The binder covers a patch of short strands, loops and helical turns on the small subunit of bacterial nitrite reductase (NADH), a surface that mixes hydrophobic side chains, charged groups and exposed backbone. All structures and outcomes here are computed, and none comes from an experiment.

Target sequence: MTQALKTRENTDIQQWMTVCTVTDIFPNTGVCALVEGQQVAIFRVQTNGEDKVFALSNYDPFSKANVLSRGILGDRQGVIKVASPIYKQNFNLATGECLDDESVSVPSYPVQIVDGNVQIGV

Starting binder sequence: MEIGKKYKLKFKFEDKEVELKLEKIDENQFAVLDVENIEDGIDAQAVRLIIEDGVPKFQVQFVDLSKNKLVSIIKTLPADEEIEEIEE

Predicted starting complex, target first:
Amino acid sequence: MTQALKTRENTDIQQWMTVCTVTDIFPNTGVCALVEGQQVAIFRVQTNGEDKVFALSNYDPFSKANVLSRGILGDRQGVIKVASPIYKQNFNLATGECLDDESVSVPSYPVQIVDGNVQIGV
Amino acid sequence: MEIGKKYKLKFKFEDKEVELKLEKIDENQFAVLDVENIEDGIDAQAVRLIIEDGVPKFQVQFVDLSKNKLVSIIKTLPADEEIEEIEE
């Protein structure tokens, strides 16, 4: 009996798109930008003077509105997260997984800072 | 103003009276919970309190979602009597 397996992981970023500079985002807030016609929420998390960026879809499936970029940043027991401004469900900034409902997540995007520029992988 | 309390901020932006519902989340920062009377394709992202030459001011960050990149607009307001605390 032959088992045909395959999952080929192609984790290819086709290109890095510069969206803004890191200083275009207030520390510990988010902004929304269109990236290939999709609303992407980009968050600047500043800890001990160091900036990290995270990117999620701006769409909040609980409120059915594009509002996550206005969310409230924080952490829950060391997990960096954003709370939606509408009903306050929390999403893991790195993964997009909802911390309040294991069956819900939002898309996350590859993101990096290069020479002060915030870039989204598409 | 106290962390966790909610506030209403009204001001003119592009010939409209914009109204923001805010929650104070840090000493100098507010999250935008709701936005009223803003032009389609524009959204308000954050409000922070700054001191400029000894004068307190609000900085409101807007984004224009009509382009495939971040288009940010900063509106600066006097921080005097245009903000009021609201209940939940």

Edits always refer to the binder. Each mutant is made from, and compared with, the baseline: the best design so far, initially the starting binder.

What happens when Q29K, Q45N and K69G are combined? Binder Q29 only grazes the target near N28. Binder Q45 lies against target V31 and hydrogen-bonds to S69 and the C32 backbone, while the loop residue K69 pairs its backbone with that of target L34.

Prediction: Binding is stronger, and this mutant becomes the baseline. K29 hydrogen-bonds to the target's N28 backbone, N45 keeps the glutamine's partners and adds the G30 backbone, and G69 still pairs with L34. The added hydrogen bonds may outweigh some lost packing on target T29 and A33, but the edits cannot be credited separately.

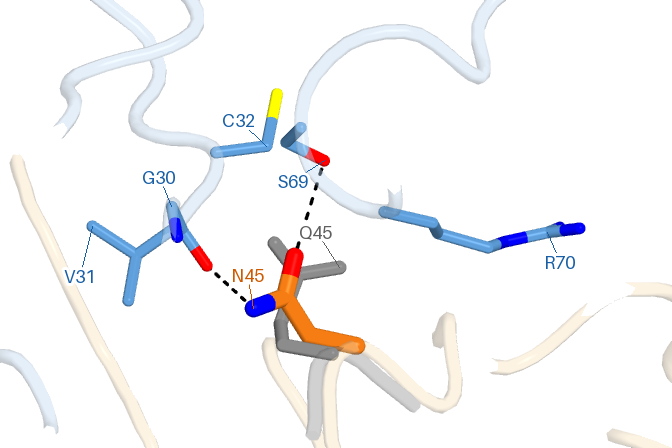
Q45N beside target G30, V31, C32, S69 and R70, with the old side chain gray, the new one orange and target residues blue. The close-ups each come from a single predicted structure, whose polar contacts are dashed; some don't hold up in repeat predictions, and the text doesn't count them.

How does a mutant with E23Q, D43E and L65F fare? Binder E23 and D43 form salt bridges with target K88 and R70, respectively, and L65 rests on target C32.

Prediction: Affinity is much lower. F65 reaches target Q39 as well as C32, but the salt bridges disappear, as does binder L33's contact with target P85. Q23 lacks the charge and E43 may have the wrong reach, though the bulkier F65 could share the blame.

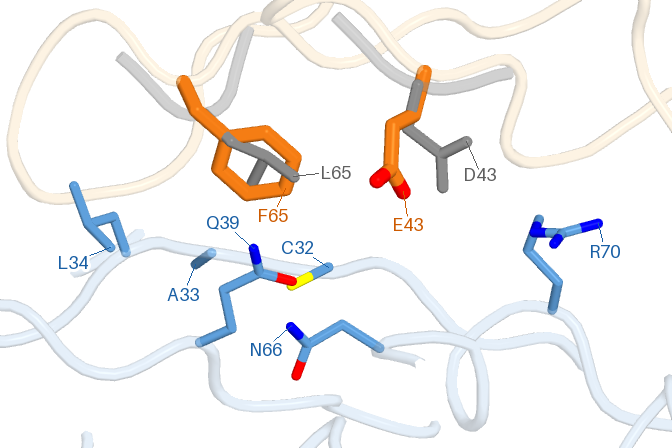
L65F and D43E with target C32, Q39, N66 and R70.

What does L33R do? This leucine on the binder's third strand leans on target P85.

Prediction: Binding is about the same, so the leucine stays. Arginine hydrogen-bonds to the P85 backbone, while binder I74 loses touch with target F26. A polar contact apparently can substitute for packing here.

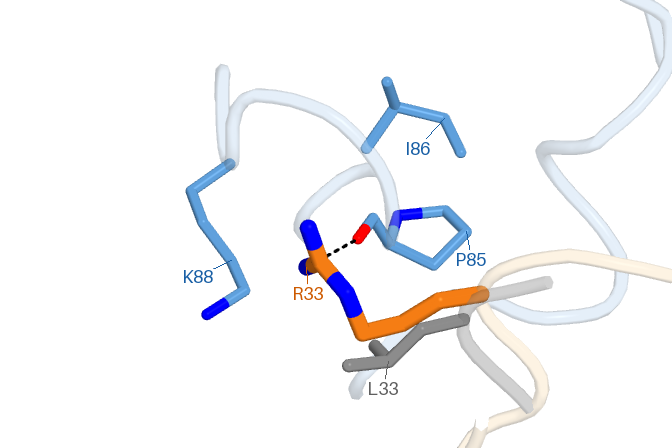
L33R near target P85, I86 and K88.

What about L65I, at the binder loop position that covers target C32?

Prediction: Affinity is essentially unchanged, and the edit is not kept. Isoleucine covers C32 too, suggesting that either aliphatic shape fits.

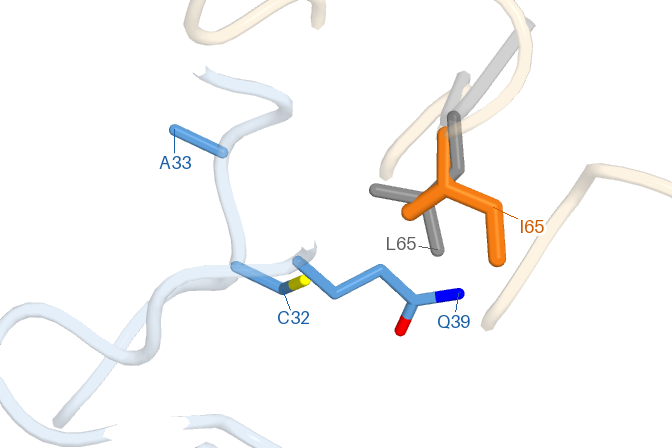
L65I beside target C32, A33 and Q39.

What follows from G69K, which restores the starting lysine? Binder G69 makes a backbone hydrogen bond with target L34.

Prediction: The edit is expected to hurt badly. K69 settles against target V19, and the bond to L34 is gone. Lysine did make that bond in the starting design, so glycine's advantage may depend on the accompanying edits, perhaps through a loop shape that glycine adopts more easily.

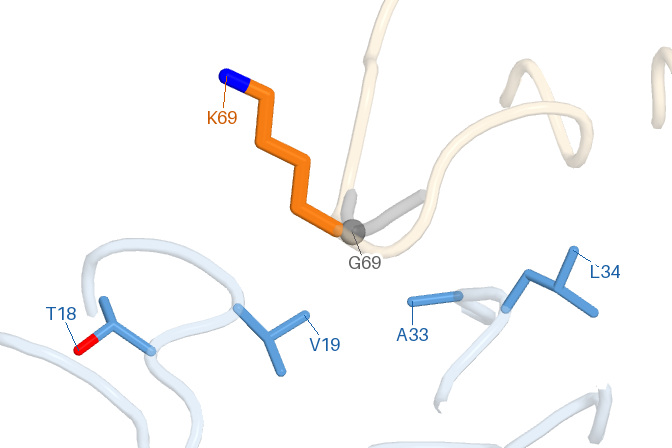
G69K among target T18, V19, A33 and L34.

Next come V32L, Q61L and L70F: what is their joint effect? Binder V32 touches target R70, and Q61 lies on target F26 while hydrogen-bonding to the D24 backbone. Binder L70 sits on target C20 and V31 and pairs with the V19 backbone.

Prediction: This mutant is a poorer predicted binder. L32 adds a backbone bond to target R70, L61 keeps only F26, and F70 spreads onto V19, D24 and A33 but loses the backbone pairing. The salt bridges to target K88 and R70 also break. The larger side chains may be nudging the binder out of register.

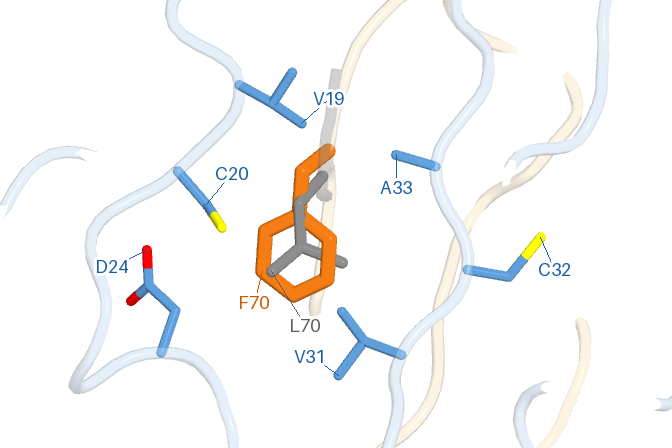
L70F with target V19, C20, D24, V31, C32 and A33.

Where do E23I, R48S and K67W lead? Binder E23 pairs with target K88, R48 lies along target F26, and K67 only brushes target L34.

Prediction: Binding is weaker. I23 cannot form the salt bridge, S48 hardly reaches F26, and W67 gains no real contact. Binder I74 also leaves F26. Both the lost charge pair and the reduced cover on the aromatic ring are plausible causes.

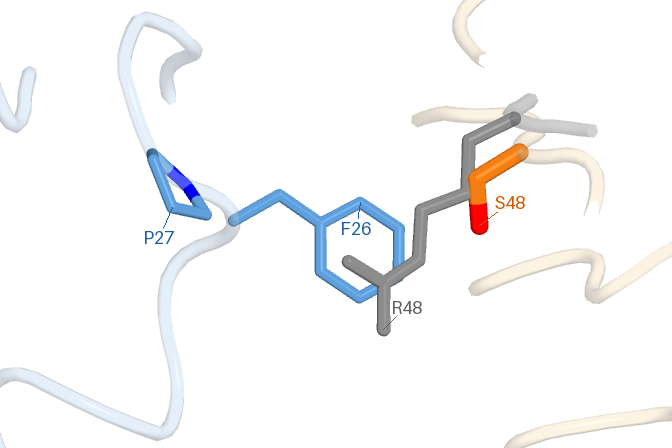
R48S next to target F26 and P27.

What does Q61L do alone? The glutamine, on the binder's fifth strand, contacts target F26 and the D24 backbone.

Prediction: The edit is expected to help, and it joins the baseline. Leucine packs against both F26 and V31 of the target, and this hydrophobic fit seems worth more than the hydrogen bonds lost to D24 and, from binder N45, to G30. The earlier setback with Q61L therefore probably comes from V32L, L70F or their combination with it.

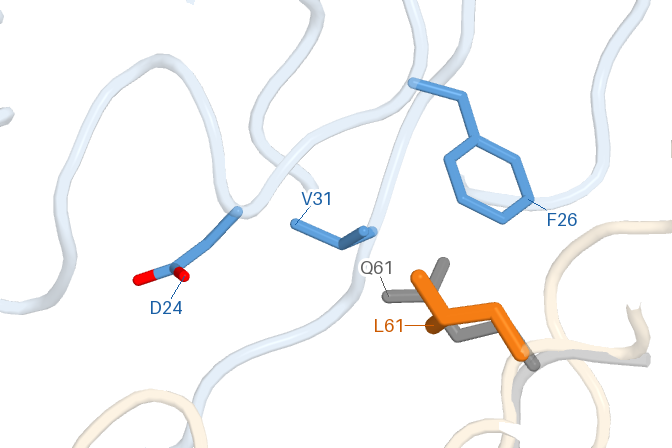
Q61L with target D24, F26 and V31.

How do D34E, V63S and S72K compare with this baseline? Binder D34 and V63 just skim target R70 and C32, respectively, and S72 has no lasting contact.

Prediction: Affinity is lower. E34 remains marginal, S63 hydrogen-bonds to the target's C32 backbone, and K72 forms a salt bridge with target D24. Meanwhile binder K29 loses its bond to target N28, and binder N45 its bond to target S69. The new polar contacts may not repay those they displace.

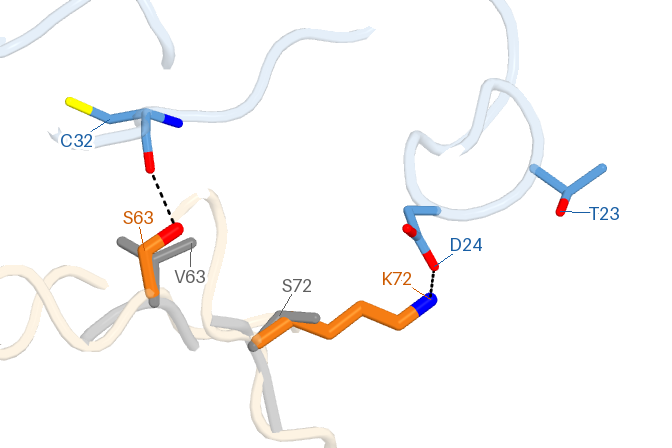
S72K and V63S near target T23, D24 and C32.

What is the result of I50V, L61K and G69P? Binder I50 has no steady partner, L61 covers target F26 and V31, and G69 bonds to the target's L34 backbone.

Prediction: Binding is far weaker. V50 stays out of contact, and K61 trades V31 for the D24 backbone. P69 loses the L34 bond, plausibly because proline has no amide hydrogen and stiffens the loop. Binder N45 also lets go of target C32 and S69, so the damage appears widespread.

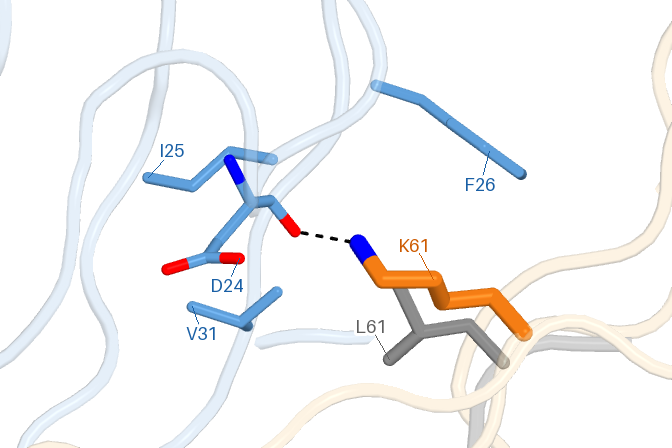
L61K beside target D24, I25, F26 and V31.

What happens with D34T, Q59E and L70K? Binder D34 and Q59 lie at the fringes of target R70 and F26, while L70 engages target V19, C20 and V31.

Prediction: This is a much poorer predicted binder, and it sits differently on the target. None of the new residues holds a contact, and hydrogen bonds to the target's N28, C32 and L34 backbones vanish. Putting a charge into L70's hydrophobic site is the likeliest cause, though it is not tested alone.

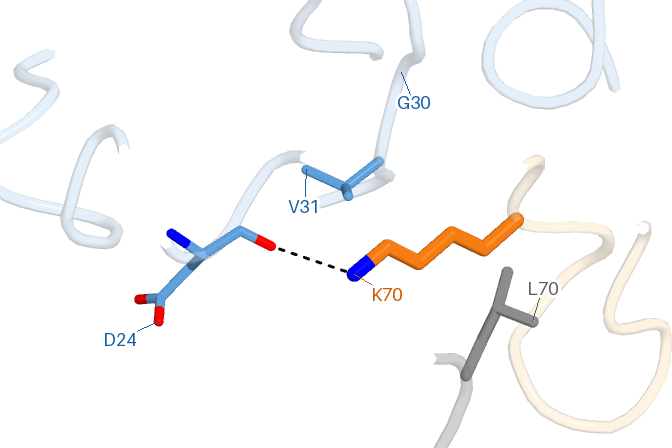
L70K with target D24, G30 and V31, the old binder laid onto the new pose.

Does N68Q change anything? This binder loop asparagine makes only glancing contact with target L34.

Prediction: Affinity is lower, although the glutamine now reaches target M17. The contacts do not explain this; asparagine may simply suit the turn better.

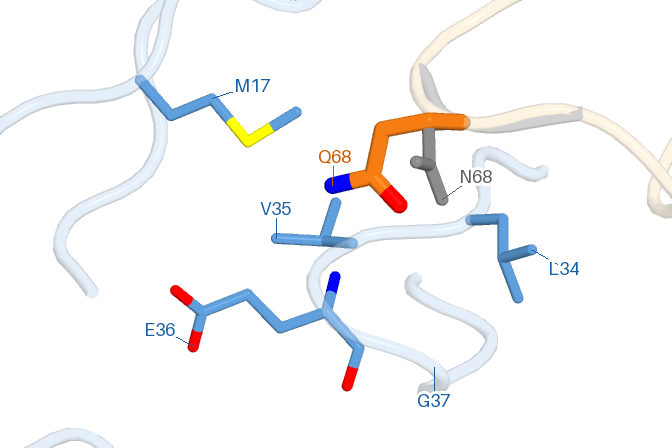
N68Q near target M17, L34, V35, E36 and G37.

What is the effect of I25V, which trims a binder side chain resting on target I72?

Prediction: Binding holds about level, and the baseline is unchanged. Valine still meets I72, so the extra carbon seems dispensable.

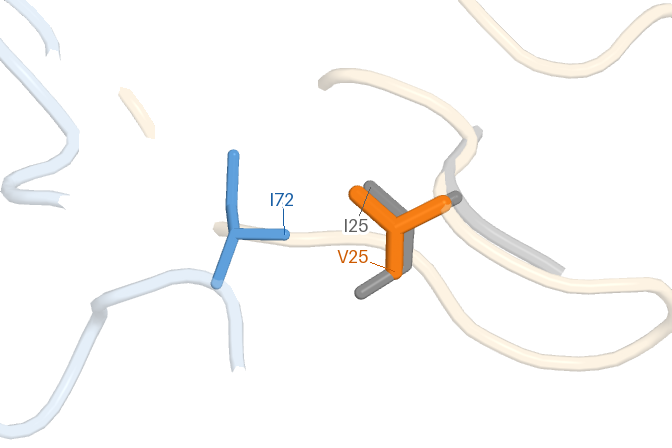
I25V against target I72.

And E14K, a charge reversal in a binder loop with no steady target contact?

Prediction: Affinity barely moves, and the edit is dropped. Lysine finds no partner either, presumably because the site is too distant.

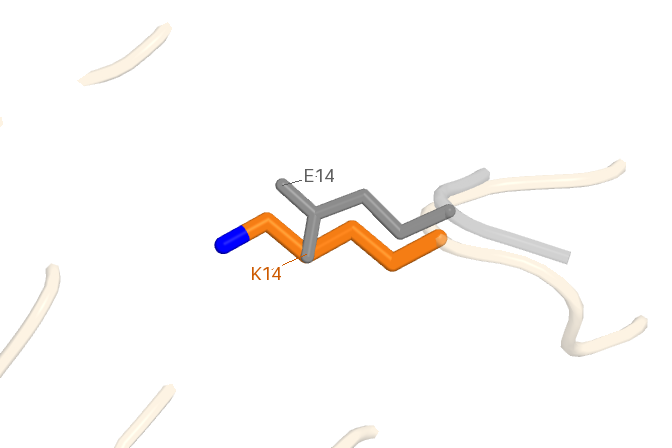
E14K, with no target residue close enough to draw.

How does the binder respond to A31E, Q59K and G69D? Binder A31 packs against target I72, Q59 grazes target F26, and G69 pairs with target L34.

Prediction: The combination is expected to hurt severely. No reliable bound arrangement emerges, so new contacts cannot be assigned. A charge facing hydrophobic I72 and the loss of the loop glycine are both reasonable suspects.

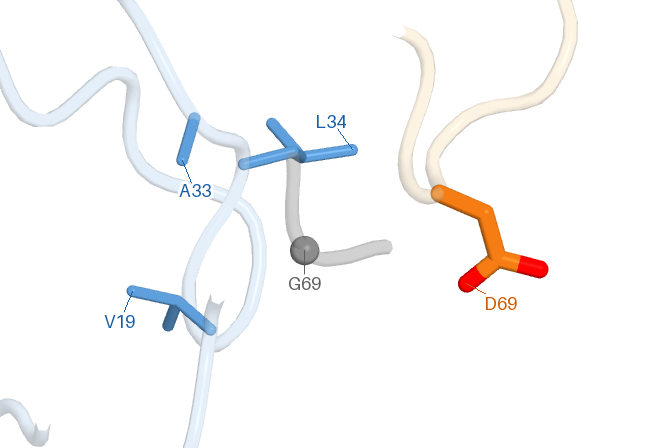
G69D with target V19, A33 and L34, the mutant laid onto the earlier design's pose.

What does E17D bring? This glutamate on the binder's second strand has no persistent contact with the target.

Prediction: Binding is much the same, and the edit is not adopted. Aspartate keeps the charge and likewise stays clear of the interface.

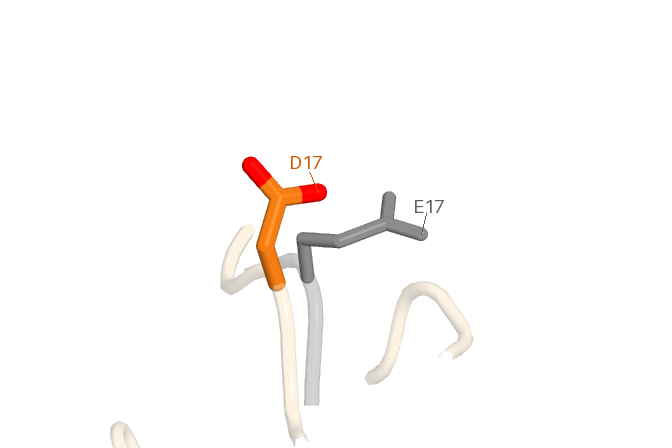
E17D, with no target residue near enough to show.

The best design overall carries Q29K, Q45N, K69G and Q61L. Its predicted binding is stronger than the starting binder's, and its interface is modelled with confidence.

Final binder sequence: MEIGKKYKLKFKFEDKEVELKLEKIDENKFAVLDVENIEDGIDANAVRLIIEDGVPKFQVLFVDLSKNGLVSIIKTLPADEEIEEIEE

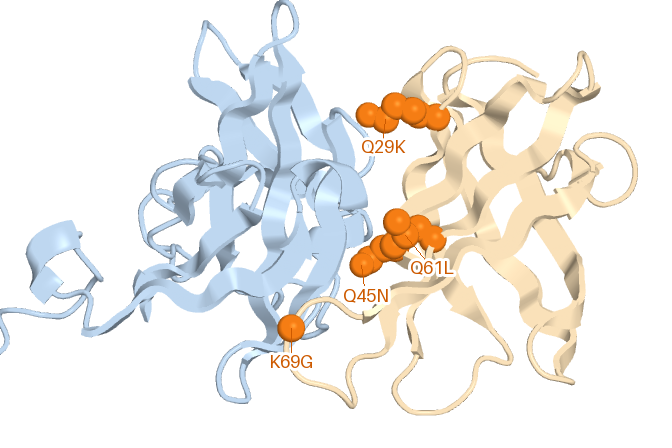
The final complex, with the target pale blue, the binder pale orange and side chains that differ from the start as orange spheres.

For this target, the predictions favor hydrophobic cover over F26 and V31, most clearly from leucine at binder position 61, with A46, R48 and I74 also lining F26. In the binder loop they favor N68, G69 and L70, where the glycine and leucine pair with the target's L34 and V19 backbones and the leucine covers C20 and V31. Evidence from combined edits supports binder K29 and N45 for hydrogen bonds to target N28, C32 and S69, and binder E23 and D43 for salt bridges to target K88 and R70.

There is some freedom elsewhere in the binder: position 25 accepts isoleucine or valine against target I72, position 65 leucine or isoleucine against C32, and position 33 leucine or arginine beside P85. The predictions argue against replacing binder G69 or lengthening N68. Less certainly, they discourage charges at binder positions 31, 61 and 70, an aromatic ring at 70, and new contacts that come at the cost of the existing salt bridges and backbone pairing.